Designing a minibinder against an Actinomadura UspA domain-containing protein

The starting design is a 69-residue minibinder with three strands and two helices, modelled against a UspA domain-containing protein from Actinomadura. All structures and binding outcomes here come from computation, and none has been measured.

Target: MSARLLLAVEDSPAALAAARYAVELARTLHAGITAVAVVPNGALVATATATATATAGTFDVPNGDGPTHPPARTVLGHIERLAHLEEVRLQTVRRSGDVARRVLDEARRVGPDLIVLGRAENSASADRAVLAPWVTRVLESAHQPVLVVPAEWRPRGSRPARGPLGRPGS

Starting design: MDKDVRYDLIQFASGAWYLYIYRKNGPPEFIELSKLSREERKEILELARKAQTPEYYAEMVRIMEAFDR

Folding the sequences together gives this model.
């Protein structure tokens, strides 16, 4: 049984919860993860890692693919670091445009056993935990099981009293 | 297992910062920096000094001190 998870990575806190869940699940199942990172239209993936061959189809792998950790200041950079620390196989794919379309496209291409995504909030209201339309569209169209992780989800036993003031570690 | 606790800072396009705490032998945690008190951020930095490389630690200090305005 060679399980494969597809993780939808969009720029929200829900993606962090989803990534954490996916990595813990992948570790338990000895599964690999394909993370599809989608940036919105108008914010093209024009980083140095997206070289001239990005439109040629297979060049979404970061240039620094060694064990060196990039600074974890982006959602995707964090996910790469998390997977490395947890010893989970990770492949990343960067796309721009409509999140639901890119996620569904990658699901058809990869054929994962499970799609993992975060319960993203509607961007129209910052104080509402309203399901983002792209999440609904993935749920309606995916041919694989879909797991939706609330942004507030925390692993069992991860609740220090009111934050990190309790002397964590040593 | 060894004591593997690491601290990462993550910025979203909105500008919001989150702290991620990785624990090798426990569940990870993540917390929005704006919801921490000044004292809580200082405590985290004290703990992170022992758990991070000097370059990551310096970056954490720079980012967290920006919240202390």
């Amino acid at each position: 049984m060679s399980a494969r998870l597809l993780l939808a990575v969009e720029d929200s806190p829900a993606a962090l919860a989803a990534a954490r869940y996916a990595v813990e699940l992948a570790r338990t199942l000895h599964a690999g993860i394909t993370a599809v990172a989608v940036v919105p239209n108008g914010a093209l993936v024009a980083t140095a890692t997206a070289t001239a061959t990005a439109t040629a189809g297979t060049f979404d792998v970061p240039n620094g693919d060694g064990p060196t950790h990039p600074p974890a200041r982006t959602v995707l950079g964090h996910i790469e670091r998390l997977a490395h620390l947890e010893e989970v196989r990770l492949q990343t794919v960067r796309r721009s445009g409509d999140v639901a379309r890119r996620v569904l496209d990658e699901a058809r291409r990869v054929g994962p056993d499970l799609i993992v995504l975060g319960r993203a909030e509607n961007s129209a209201s910052a104080d509402r935990a309203v399901l983002a339309p792209w999440v609904t569209r993935v749920l309606e169209s995916a041919h694989q099981p879909v797991l939706v992780v609330p942004a507030e989800w925390r692993p069992r036993g991860s609740r220090p009293a009111r934050g990190p003031l309790g002397r964590p570690g040593s | 297992m060894d004591k593997d606790v690491r601290y990462d800072l993550i910025q979203f396009a909105s500008g919001a910062w989150y702290l991620y705490i990785y624990r090798k032998n426990g569940p990870p945690e993540f917390i929005e920096l704006s919801k921490l008190s000044r004292e809580e951020r200082k405590e985290i930095l004290e703990l992170a000094r022992k758990a991070q490389t000097p370059e990551y630690y310096a970056e954490m200090v720079r980012i967290m001190e920006a919240f202390d305005r």

The binder's first strand runs along target R73 to R81, with a backbone hydrogen bond from Q11 to target R73 and a salt bridge from D8 to target R81. Its second strand rests on the target's helices, and its third follows the target loop around R154 to S158. Each variant is made from the running best and compared with it. Residues belong to the binder unless marked as the target's.

F12 sits against target D11, S12, P13, L16 and V75, and Y56 against target P71. What do F12A and Y56P do together?

Prediction: The pair is predicted to be deleterious, and no reliable pose emerges. Alanine probably leaves the phenyl ring's site empty, while proline may disturb the second helix.

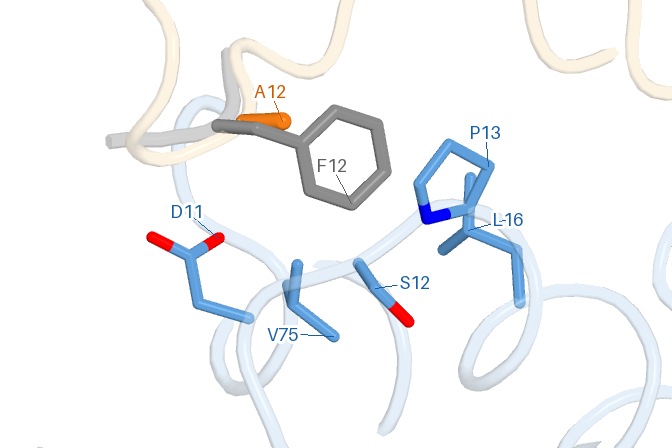
F12A laid onto the earlier pose near target P13, L16 and V75, with the old side chain gray, the new one orange and target residues blue. Each close-up shows one of several predicted models, with close polar atoms joined by dashes; the description keeps to bonds found in a majority of the models.

L9, in the first strand, only grazes target A72 and R73. How does L9N fare?

Prediction: It ranks worse and cannot be placed with confidence. Since its strand neighbors face the target, L9 may support the binder's own core, where polar asparagine would fit poorly.

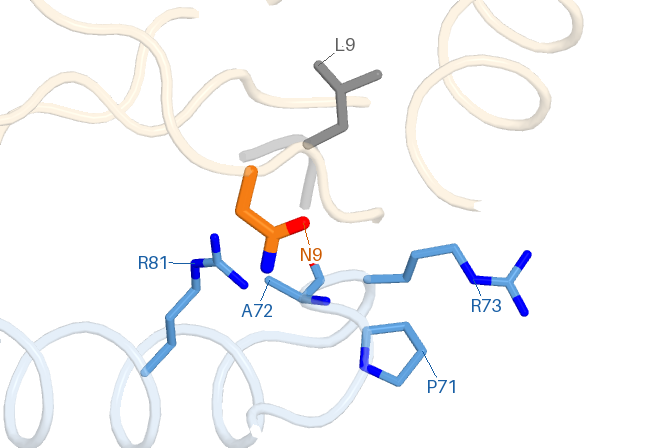
L9N laid onto the earlier pose near target A72 and R73.

R6 lies near the like charge of target R81, F12 and Y18 both cover target P13 and L16, and E39 has no lasting contact. What about R6K, F12P, Y18G and E39A?

Prediction: Weaker binding is expected, with the pose uncertain. Two aromatic rings disappear, and proline and glycine both tend to destabilize strands, though no single cause is isolated.

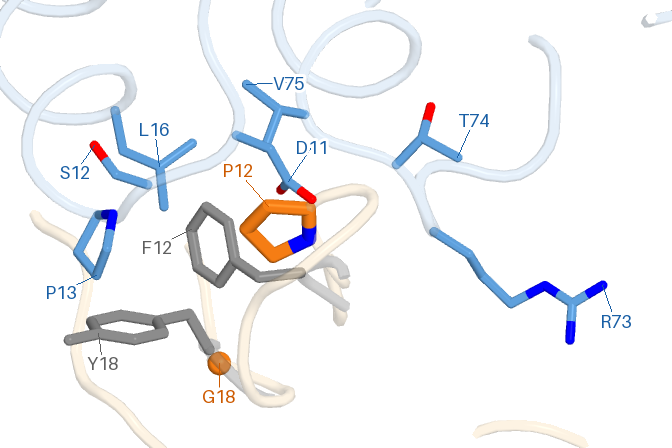
F12P and Y18G laid onto the earlier pose near target P13, L16 and V75.

E29, in the third strand, brushes target S158 to P160. Does E29Q matter?

Prediction: It is predicted to be neutral. The pose shifts, Q29 skims target A161, G163 and P164, and I10 leaves target T74. The charge seems to contribute little in this design.

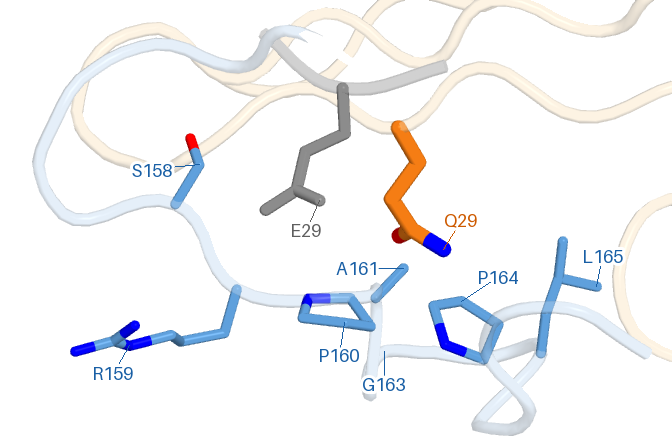
E29Q beside target S158 to L165.

P28, also in the third strand, rests on target R20 and P155. What follows from P28S?

Prediction: Predicted affinity increases, and this becomes the running best. In a shifted pose, S28 keeps only target P155, and D8 no longer packs against target R81. These losses do not explain the gain, but removing proline may let the strand settle better.

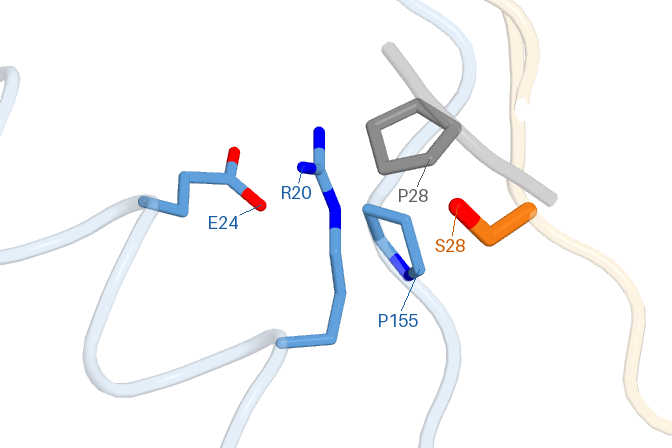
P28S near target R20 and P155.

I44, in the first helix, has no regular contact with the target. What does I44F do?

Prediction: The variant ranks about the same. F44 also stays clear of the target, probably explaining the tolerance. Elsewhere, D8 regains packing on target R81 and R6 leaves target L85.

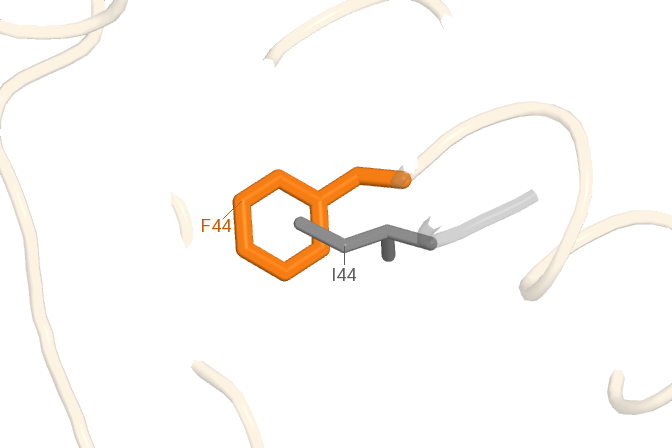
I44F, with no target residue close enough to draw.

Q11 pairs its backbone with target R73, and E29 now grazes target R154. How do Q11V and E29K compare?

Prediction: The variant is predicted to bind more weakly. The pose moves, but V11 keeps the backbone bond, and K29 skims target G163 and P164. Lysine may be unwelcome beside this arginine-rich loop, although valine could also be responsible.

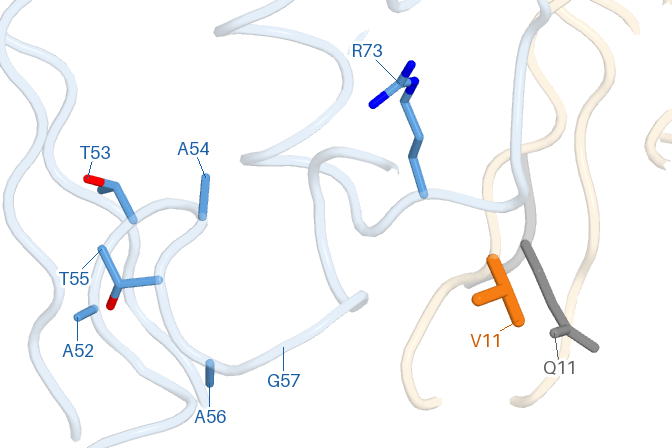
Q11V near target R73 and A52 to G57.

Neither V5, in a loop, nor L47, in the first helix, holds a target contact. What comes of V5E with L47Q?

Prediction: Predicted affinity decreases. The pose shifts, Q47 brushes target P164 and Y20 reaches target R20. The contacts offer no clear cause; losing two hydrophobic side chains may loosen the binder's fold.

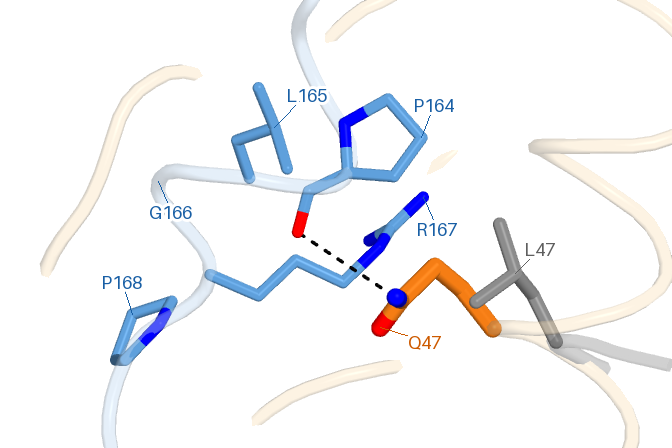
L47Q near target P164 to P168.

S28 touches target P155, and Y56 now lies across target P70, P71 and A72. What about S28R and Y56A?

Prediction: This is expected to be a weaker binder. R28 forms a salt bridge with target E86, but A56 loses contact. In the altered pose, Y18 leaves target L16 and Y22 loses target L82 and E86. The new bridge apparently cannot repay these losses.

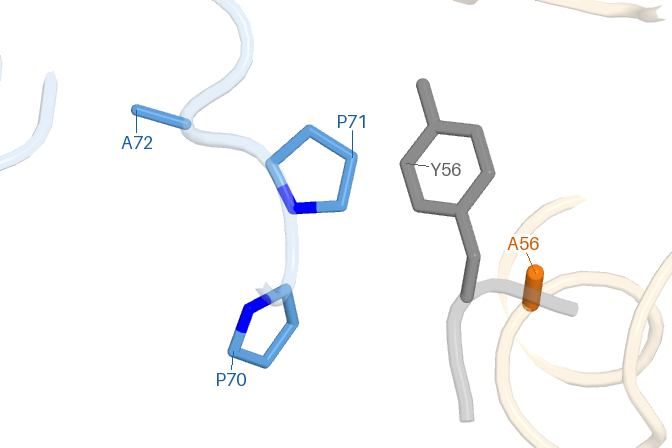
Y56A beside target P70, P71 and A72.

P27, in the third strand, meets target G157, while loop residue Q52 has no stable contact. What do P27S and Q52E bring?

Prediction: Together they are predicted to be beneficial, and both are carried forward. The pose shifts, S27 adds target S158 and E52 grazes target P71. S28 gains a backbone hydrogen bond to target S158, and E29 a salt bridge to target R154. Removing another proline plausibly helps the strand follow this loop, but Q52E may contribute.

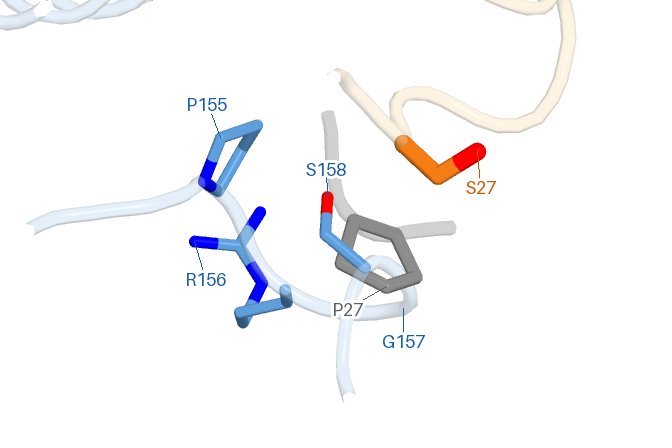
P27S beside target P155 to S158.

I10, in the first strand, nestles among target L16, T74, V75 and H78. How does I10W fare?

Prediction: It is predicted to bind much more weakly. W10 keeps those neighbors and adds target R73, but the pose changes, breaking the D8 salt bridge to target R81 and pulling Y18 off target P13 and L16. The indole is probably too bulky here.

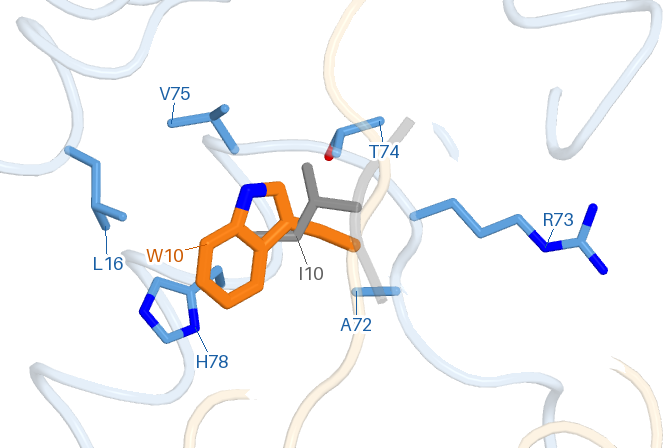
I10W among target L16, R73, T74, V75 and H78.

F12 covers its patch around target P13, and Y22, in the second strand, lies on target L82 and L85. What happens with F12A and Y22L?

Prediction: The variant ranks far worse, with no dependable pose. Shrinking rings at both ends of the interface likely removes too much hydrophobic packing.

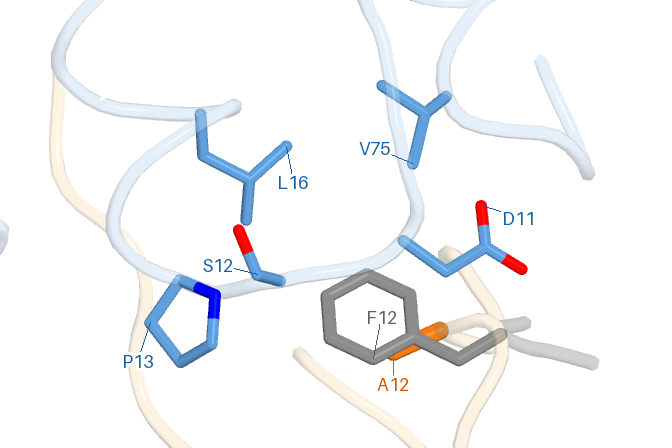
F12A laid onto the earlier pose near target P13, L16 and V75.

F12 spans target D11, S12, P13, L16 and V75. What does F12W do alone?

Prediction: Predicted affinity is essentially unchanged. W12 keeps target D11 to P13 but loses L16 and V75 of the target, as Y18 also loses its packing. New hydrogen bonds from Y22 to target R81 and from R23 to target R20 may compensate.

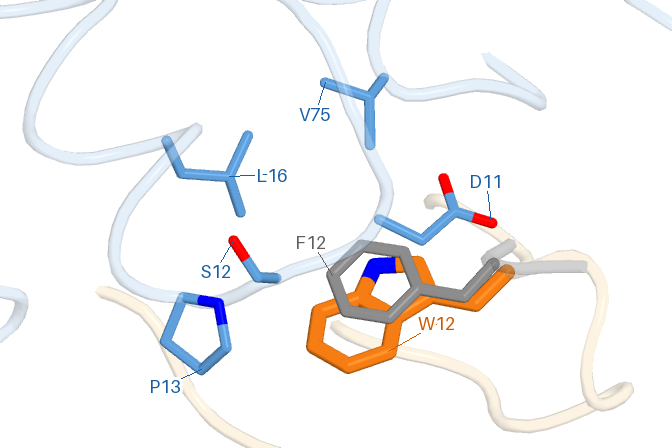
F12W near target D11, P13, L16 and V75.

L9 grazes target A72 and R73, F12 holds its usual patch, F30 rests on target P13, L16, A17 and R154, and E59 forms a salt bridge with target R73. What about L9V, F12L, F30L and E59H?

Prediction: A much weaker binder is expected. In a shifted pose, V9 skims target R73, L12 keeps only target D11 and S12, and L30 only target P13 and L16. H59 trades the bridge for contact with target P71. Reduced packing and the lost charge pair could both matter.

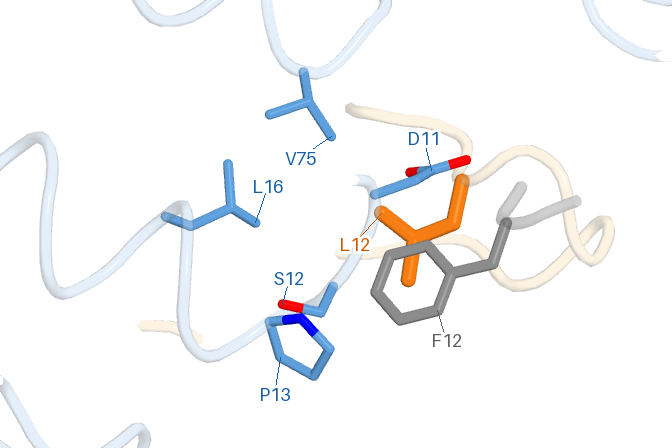
F12L near target D11, S12, P13, L16 and V75.

I10 and Y20 both press on target H78, W17 brushes target R73, and E52 brushes target P71. How do I10Q, W17Q, Y20H and E52Y compare?

Prediction: The set is predicted to be strongly deleterious, and its placement is uncertain. More polar side chains on the first two strands could weaken both interface and fold.

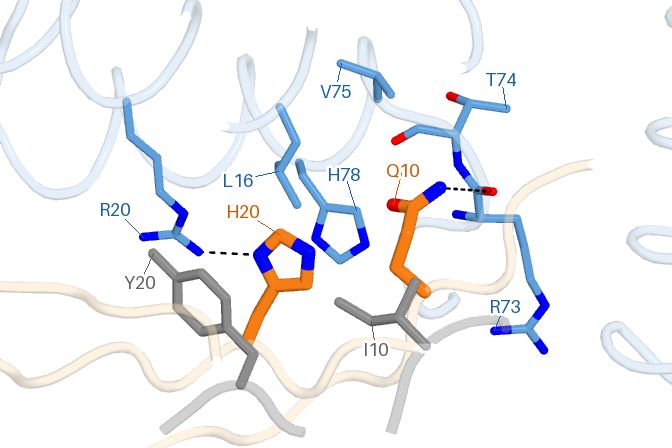
I10Q and Y20H near target L16, V75 and H78.

Y18 covers target P13 and L16, E29 pairs with target R154, F30 spans target P13, L16, A17 and R154, and I31 has no persistent contact. What follows from Y18W, E29D, F30W and I31V?

Prediction: The variant is predicted to bind more tightly, and all four enter the running best. W18 keeps target P13, D29 keeps the salt bridge and V31 grazes target L165. W30 spreads over target L16, A17, R20 and W153 to P155, with a backbone hydrogen bond to target R154. R23, N25 and S27 gain hydrogen bonds to the backbone of target R156 to S158. The broad indole may help join the target's helix and loop, but its share is not isolated.

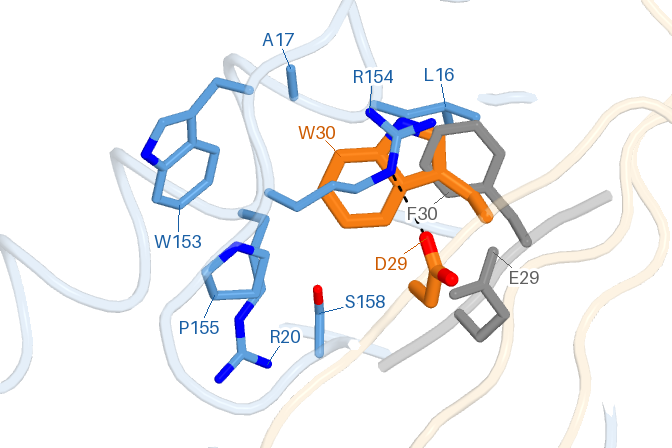
F30W and E29D near target L16, R20, W153 and R154.

F12 still reaches target L16 and its neighbors, and Y56 touches target P71. What do F12Y and Y56T do?

Prediction: Predicted affinity decreases sharply. Y12 loses target L16, which I10 picks up, and T56 loses contact. The added hydroxyl may fit poorly, or the missing ring at position 56 may be the cost.

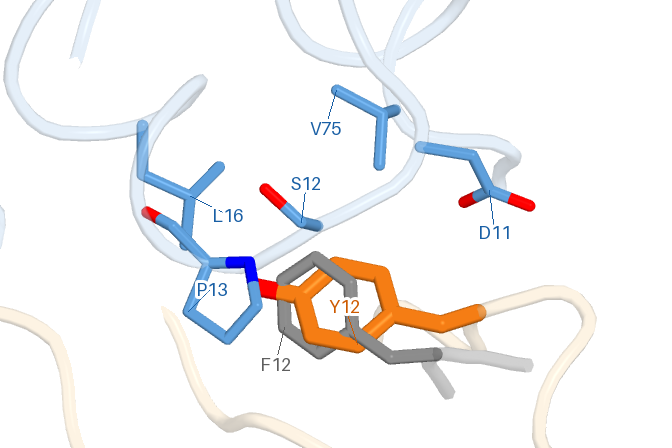
F12Y near target P13, L16 and V75.

I10 contacts target T74, V75 and H78, and loop residue A13 makes a backbone hydrogen bond to target D11. How do I10V and A13F fare?

Prediction: The pair ranks far worse. V10 loses target T74, while F13 keeps the bond and adds target V39, P40 and A43. The pose shifts, and Y22, R23 and N25 lose hydrogen bonds. Either an underfilled site or the protruding ring could displace the binder.

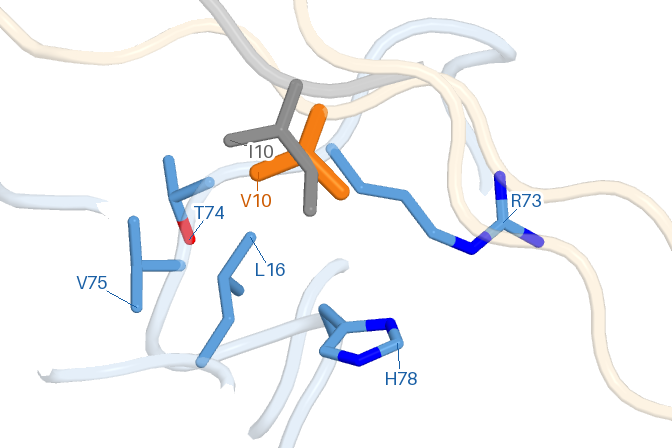
I10V near target T74, V75 and H78.

L9 lightly meets target A72 and R73, and Y20 lies on target H78. What about L9Y and Y20N?

Prediction: Much weaker binding is expected. Y9 remains peripheral and N20 touches target L16 and H78, but Y22, R23 and N25 again lose hydrogen bonds. Asparagine may replace the ring poorly, or tyrosine may disturb the binder's core.

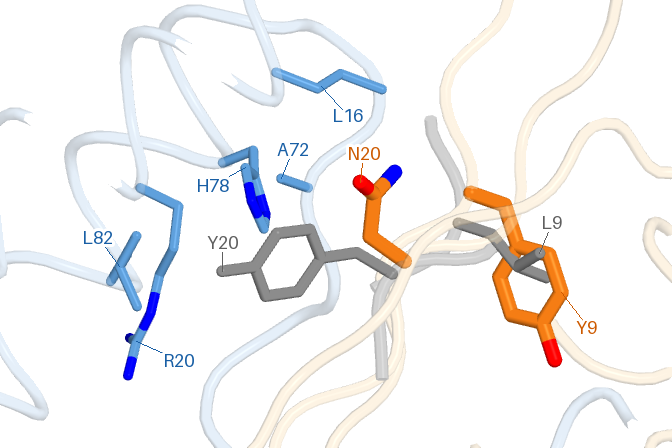
Y20N and L9Y near target L16, A72 and H78.

The best design overall carries Y18W, P27S, P28S, E29D, F30W, I31V and Q52E. It ranks far better than the start, and its predicted interface is confident.

Final design: MDKDVRYDLIQFASGAWWLYIYRKNGSSDWVELSKLSREERKEILELARKAETPEYYAEMVRIMEAFDR

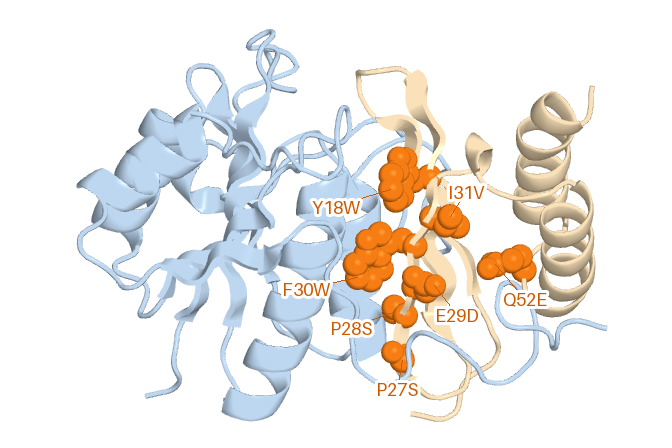
The final complex, with the target pale blue, the binder pale orange and side chains that differ from the start as orange spheres.

What does this target want from a binder? The predictions favor a first strand that pairs its backbone with target R73, with an acid at position 8 facing target R81, isoleucine at 10 against target V75 and H78, and phenylalanine or tryptophan at 12 over target P13. They also favor keeping aromatic rings at 18, 20, 22 and 56. Along the target's R154 to S158 loop, the preferred combination is serines at 27 and 28, an acid at 29 and tryptophan at 30, though of these only serine 28 was tested alone.

The predictions argue against tryptophan at 10 and asparagine at 9. Less certainly, because the substitutions came in groups, they discourage smaller side chains in place of the interface rings, lysine at 29, and polar replacements for hydrophobic residues that may support the fold.